# Mutating a minibinder against a helix-turn-helix protein

The target was a helix-turn-helix domain-containing protein from Pseudomonadaceae.

Target sequence: MAHADKPAEAALIGRRLYEERKKAGLTQEQCAEVGGVKRRTQIAYERGESAPDALYLYRLHNYSGGANRIDIFYVVTGRRVLFATRSFG

Starting binder sequence: SESEAERVIEEFFKFIVSSFREAMKSAKESGKGEEVFEELFNFFESQLEEIRDVLPEETYEALRRKYEKKLKELEEN

Predicted complex (target, then binder):
């Protein structure tokens, strides 16, 4: 069960994880498999019942088989950091 | 802005280190501390490379030193 100190943050992380999973074209079962967790755990993450752990996020970050990459920085923070393609000149 | 970028990046690494702490605790209990630490450190390094060009060099180096130290402390008992 989520602790009281950050329940709203877990909900936002879960919603952004849902968005990124859908963009990647993955079902919850497929995304759970990529992240090395059970399907029930994936559902709990997306519902904000628990926050994704570091190894799960690392595995999603390394996954290249989907339609789009999963932006774990966005999942965690709600902001996107453009990498490598930033107009840095 | 650069100060906003630094704040958001700091928020990300704080989240990651907190999650690393729990992962290392579990890994050590199962005798996989070295393997898991190597994975987590590789993850840390990959994220540093992705944000290297976003921050001034001085700020980047300070952030790297701060979080590298925190991660290495997790490997130690």
């Amino acid at each position: 069960m989520a602790h009281a100190d950050k329940p709203a943050e877990a909900a936002l992380i879960g919603r952004r994880l849902y968005e990124e999973r859908k963009k990647a074209g993955l079902t919850q079962e497929q995304c759970a498999e990529v992240g090395g967790v059970k399907r029930r755990t994936q559902i709990a993450y997306e519902r904000g019942e628990s926050a994704p752990d570091a190894l799960y996020l690392y595995r999603l970050h390394n996954y290249s088989g989907g339609a789009n990459r999963i932006d774990i920085f966005y999942v965690v923070t709600g902001r996107r950091v453009l990498f490598a393609t930033r107009s840095f000149g | 802005s650069e100060s906003e970028a630094e704040r958001v990046i700091e928020e990300f690494f704080k989240f990651i280190v907190s999650s690393f702490r729990e992962a290392m605790k579990s890994a050590k209990e199962s005798g996989k501390g070295e393997e898991v630490f190597e994975e987590l450190f590789n993850f840390f390094e990959s994220q540093l490379e992705e944000i290297r060009d976003v921050l001034p060099e001085e700020t980047y180096e300070a952030l790297r030193r701060k979080y590298e130290k925190k991660l290495k402390e997790l490997e130690e008992n």

All structures and outcomes here were computed by prediction, not measured.

## E4Y, I16Y and S19T

These mutations lay in the binder's first helix. E4 formed a salt bridge with target R79, I16 grazed target A54 and L57, and S19 contacted target D53 and A54, hydrogen-bonding to the A54 backbone. According to the prediction, the mutations made the binder far worse at holding the target. The variant could not be placed reliably, and no single mutation could be blamed. The starting design remained the running best.

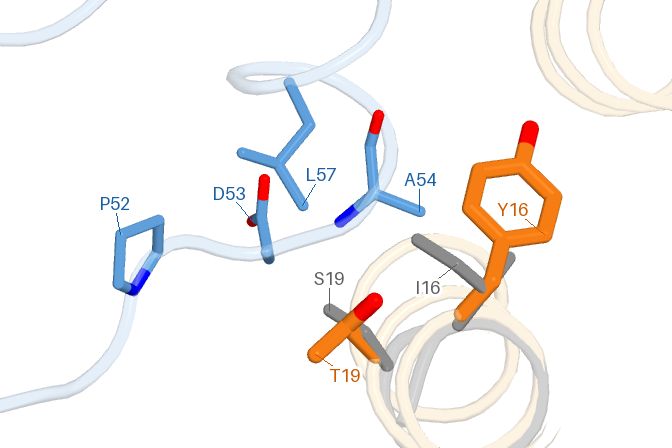
S19T and I16Y are shown near target P52, D53, A54 and L57, with old side chains gray, new ones orange and target residues blue. These views use one predicted model apiece and draw its polar contacts as dashes; the discussion ignores those that don't recur across predictions.

## F20L

Binder F20, in the first helix, rested against target A54. Applied to this binder, F20L was predicted to be detrimental to binding and was not kept. Leucine still touched A54, so the contacts did not explain the loss.

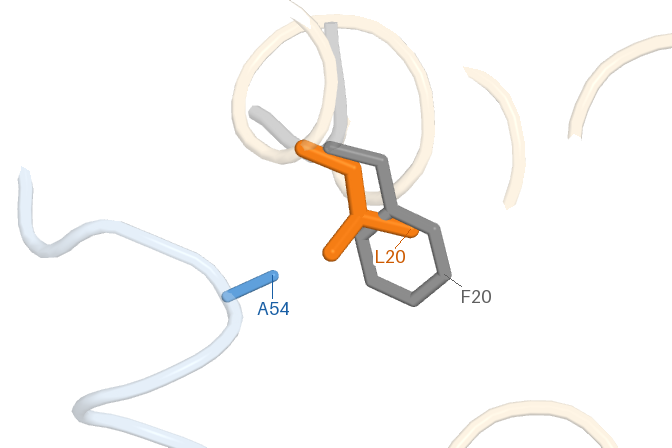
F20L is shown beside target A54.

## E4Q

Binder E4 paired with R79, on a target loop. Introduced alone, E4Q was a predicted setback for binding and was dropped. Glutamine only brushed R79. It resembles glutamate in size but has no charge, which suggested that the salt bridge mattered.

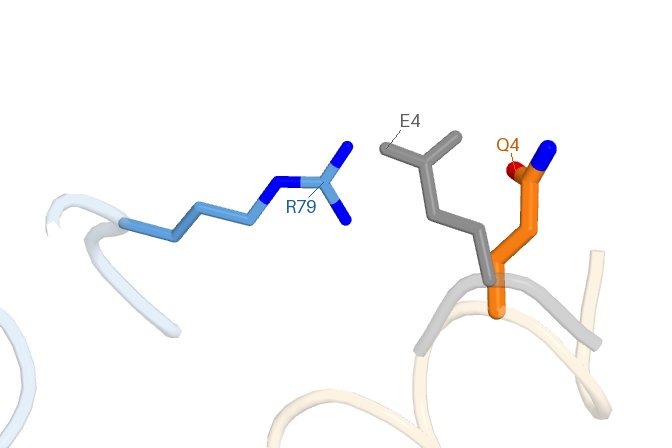
E4Q is shown beside target R79.

## F15L, S19P and F43W

Binder F15 lay against target I13, A51, L57 and V76, and S19 bonded to the target's A54 backbone. F43, in the binder's second helix, met target Y58 and I72. After these mutations, the binder was expected to hold the target far more loosely than the running best did. No dependable binding arrangement emerged. Proline may have distorted the helix, or the resized hydrophobic side chains may have fitted poorly. All three were discarded.

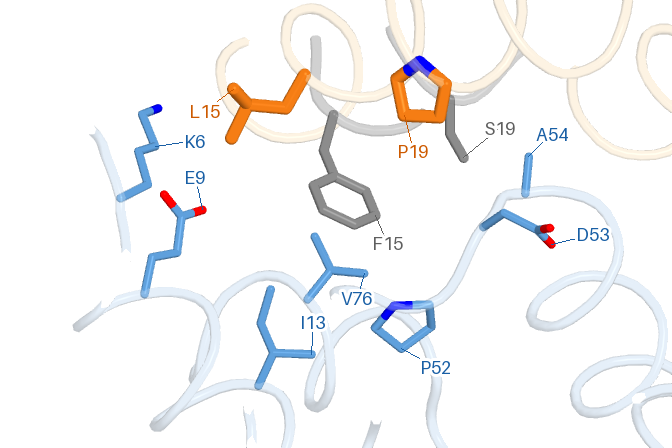
F15L and S19P are laid onto the earlier design's pose near target K6, E9, I13, P52, D53, A54 and V76.

## F15Y, I16N and N42Y

Binder F15 occupied a hydrophobic patch, while I16 lightly touched target A54 and L57, and N42, in the second helix, grazed target Y58. The prediction rated this variant worse at holding the target, so it was set aside.

Binder Y15 kept the old contacts, added target A2 and P52, and hydrogen-bonded to the P52 backbone. N16 met target A54, and Y42 still only skimmed Y58. The binder also shifted, gaining contacts with target H61, F73 and V81 while its F12, S19 and L40 lost packing against T77, A54 and L55, respectively. The shift may have cost more than the new bond supplied.

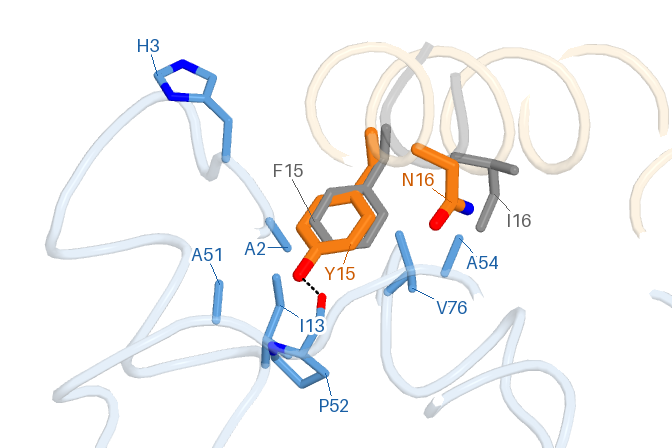
F15Y and I16N are shown near target A2, H3, I13, A51, P52, A54 and V76.

## E50T

Binder E50, in the second helix, hydrogen-bonded to target H61. E50T was predicted to be highly detrimental to binding and was rejected. The variant's position on the target was uncertain. Threonine is short, uncharged and less suited to helices, so it may have lacked the reach or weakened the fold.

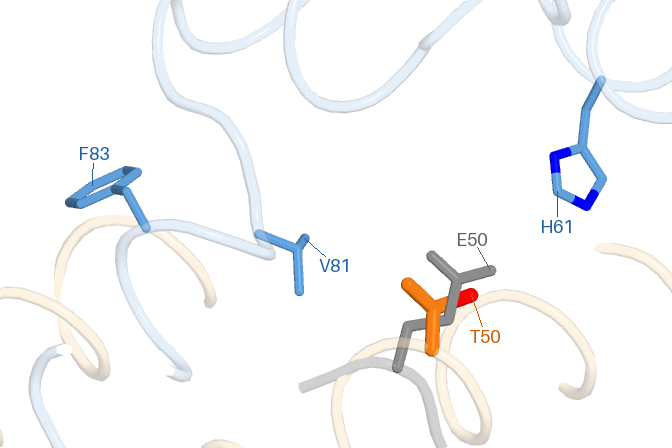
E50T is shown near target H61, V81 and F83.

## F15R

The ring of binder F15 sat among target I13, A51, L57 and V76. Introduced into this binder, F15R was a large predicted setback and went no further. No trustworthy complex was obtained. Placing a charge among these nonpolar side chains was probably costly, since they could not replace its interactions with water.

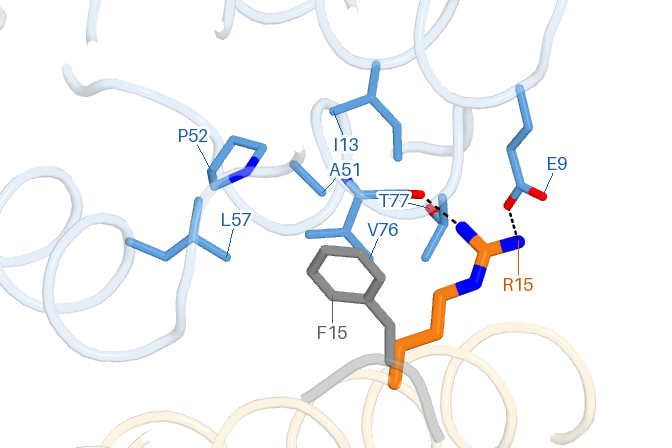
F15R is shown near target E9, I13, A51, P52, L57, V76 and T77.

## V8S, F12L and S19Y

Binder V8 contacted target F73, T77 and R79. One helical turn along, F12 met target I72, F73, V76 and T77, while S19 sat against D53 and A54. After these mutations, the modelled hold was far looser than that of the running best, which stayed unchanged. The variant had no well-defined placement. Reduced hydrophobic packing at positions 8 and 12, or crowding at 19, could each have contributed.

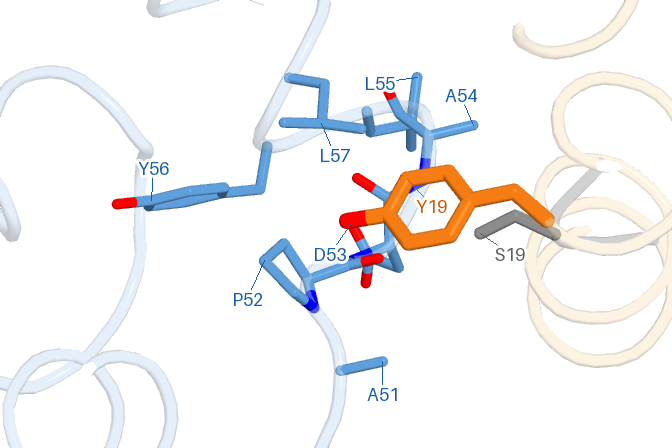
S19Y is laid onto the earlier design's pose near target A51, P52, D53, A54, L55, Y56 and L57.

## Q47M

Binder Q47, in the second helix, hydrogen-bonded to target H61. According to the prediction, Q47M made the binder better at holding the target, and the variant became the running best.

Methionine lay against target H61, I72 and F73. Its flexible, nonpolar chain probably suited this largely hydrophobic surface better than an amide did. Elsewhere, binder E39 gained a salt bridge with target R59, E50 settled against H61, V8 traded F73 for V81, and F12 lost contact with T77.

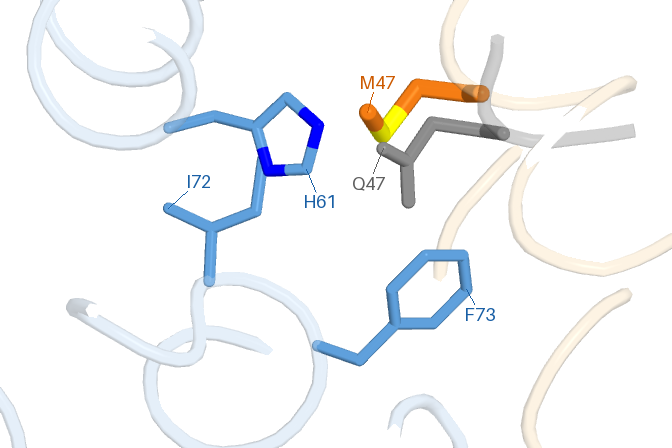
Q47M is shown beside target H61, I72 and F73.

## F12Y

In the running best, now carrying M47, binder F12 touched target I72, F73 and V76. F12Y was predicted to be strongly detrimental to binding and was not adopted. Tyrosine touched the same residues, so the contacts alone gave no explanation. Its hydroxyl may have been poorly accommodated in these nonpolar surroundings.

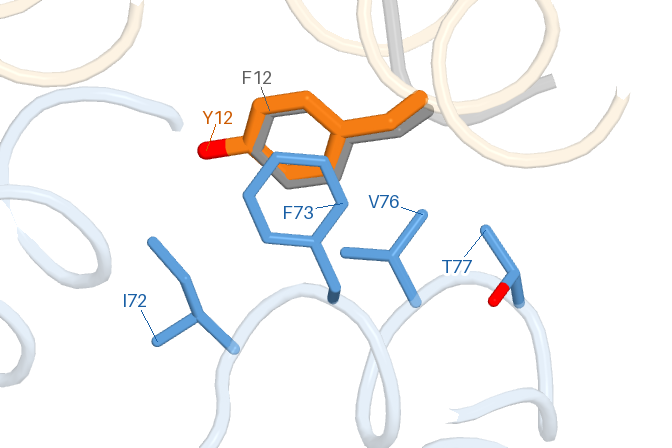
F12Y is shown beside target I72, F73, V76 and T77.

## E39Q

Binder E39, in the second helix, leaned on target L55 and formed a salt bridge with R59. Introduced into this binder, E39Q was a neutral change for predicted binding, and E39 was retained. Glutamine lost the bridge and only grazed target L55 and Y58. Unlike the pair at binder E4, this charge pair apparently contributed little.

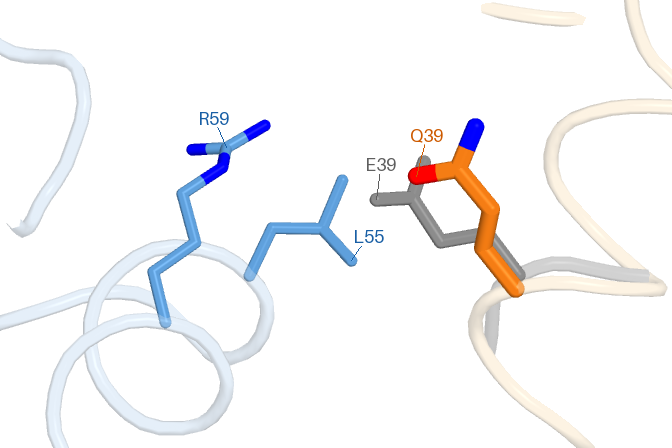
E39Q is shown beside target L55 and R59.

## I16W

Binder I16 made only slight contact with target A54 and L57. After I16W, the binder was expected to hold on more loosely than the running best did, so isoleucine stayed. Tryptophan pressed against target A54, but binder F20 lost its contact there, and E39 and E50 lost salt bridges to target R59 and R69. The bulky ring may have disturbed how the binder sat.

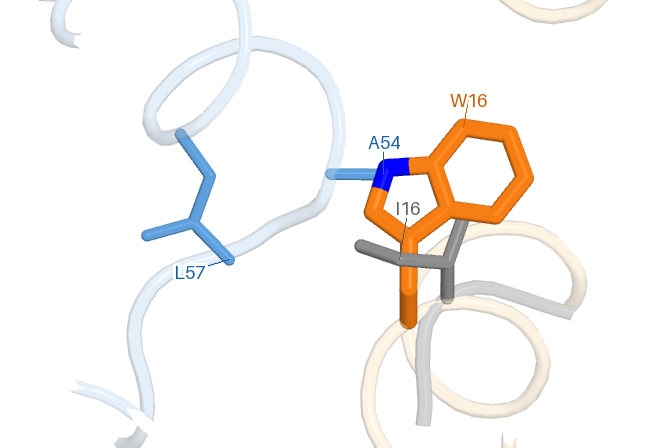
I16W is shown beside target A54 and L57.

## E50G

In the running best, binder E50 hydrogen-bonded to target H61, lay against H61 and L82, and formed a salt bridge with R69. According to the prediction, E50G made the binder far worse at holding the target, and it was discarded. Glycine merely brushed target A84, and the bridge from binder E39 to target R59 also disappeared. As with threonine, lost reach or a less stable helix could have been responsible.

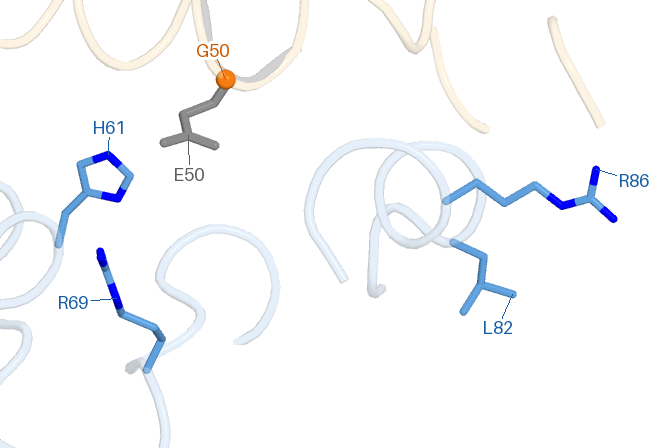
E50G is shown near target H61, R69, L82 and R86.

## F12S

Binder F12 covered target I72, F73 and V76. Applied to this binder, F12S was predicted to be very harmful to binding and was rejected. Serine retained only F73. Binder F43 gained target L57, but M47 lost H61 and I72, and E50 lost its hydrogen bond to H61. Together with F12Y, this suggested that the site needed both bulk and nonpolar character, and that F12 helped seat the second helix.

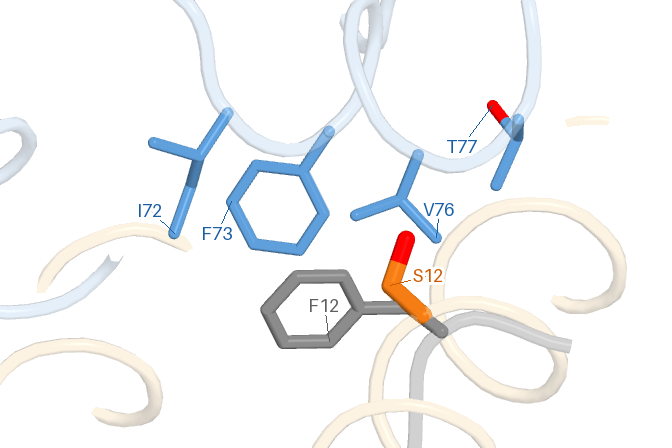
F12S is shown beside target I72, F73, V76 and T77.

## A5D, A23V and V54F

Binder A5 and A23, in the first helix, had no steady target contact, and binder V54, in the second, grazed target V81. Introduced together, the mutations were a predicted improvement for binding, and all three entered the running best.

Binder V23 reached target D53 and L55, and F54 rested against V81, while D5 still had no steady partner. Binder E50 lost its packing against target H61 and its bridge to R69. The larger hydrophobic side chains plausibly extended the interface at both ends, although no mutation's contribution was isolated.

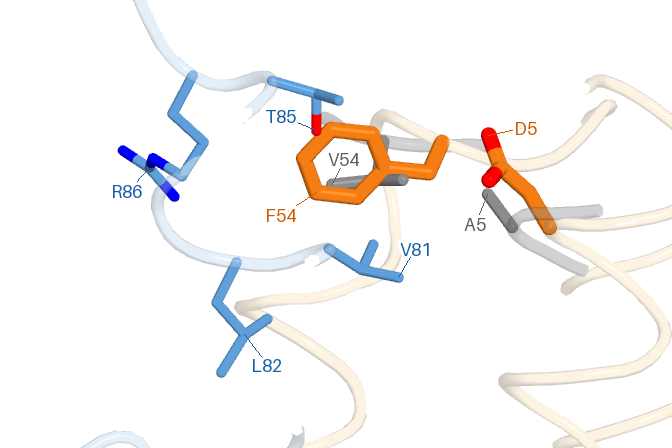
V54F and A5D are shown with target V81, L82, T85 and R86.

## F20S

Binder F20, now one turn from V23, still lay against target A54. After F20S, the binder was predicted to hold the target more tightly than the running best did, and the mutation was kept.

Serine scarcely touched A54, but binder F43 gained target L57 and E50 regained packing against H61. A small residue may have let the second helix settle closer. Leucine might have been too bulky to allow this, although it was tested in an earlier background.

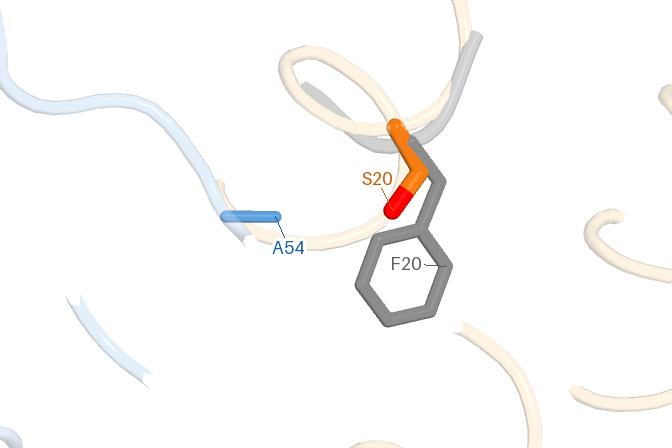
F20S is shown beside target A54.

## What the predictions favored for this target

The overall best design carried A5D, F20S, A23V, Q47M and V54F. It was predicted to bind far better than the starting design, with a confidently modelled interface.

Final binder sequence: SESEDERVIEEFFKFIVSSSREVMKSAKESGKGEEVFEELFNFFESMLEEIRDFLPEETYEALRRKYEKKLKELEEN

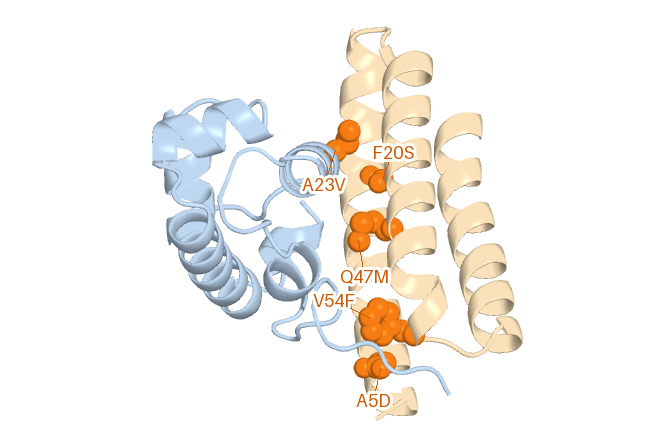
The whole final complex is shown with the target pale blue, the binder pale orange and the side chains that differ from the start as orange spheres.

The predictions favored a hydrophobic center. Binder F12 covered target I72, F73 and V76, F15 met I13, L57 and V76, and M47 lay against H61, I72 and F73. Binder F43 joined them against target A54, L57, Y58 and I72, although it was never mutated alone. At the edges, binder V23 beside target L55 and F54 beside target V81 and R86 were favored as part of a joint change.

Around this center, the predictions favored a negative charge at binder position 4, facing target R79, and glutamate's long side chain at 50, beside target H61 and L82. The charge at 39 appeared dispensable. Near target A54, serine was favored at binder position 20, and S19 kept its hydrogen bond to the target backbone, though every replacement for it came with other mutations.

The changes to avoid, according to the predictions, were a hydroxyl-bearing side chain at binder position 12, arginine at 15, tryptophan at 16, leucine at 20, and threonine or glycine at 50.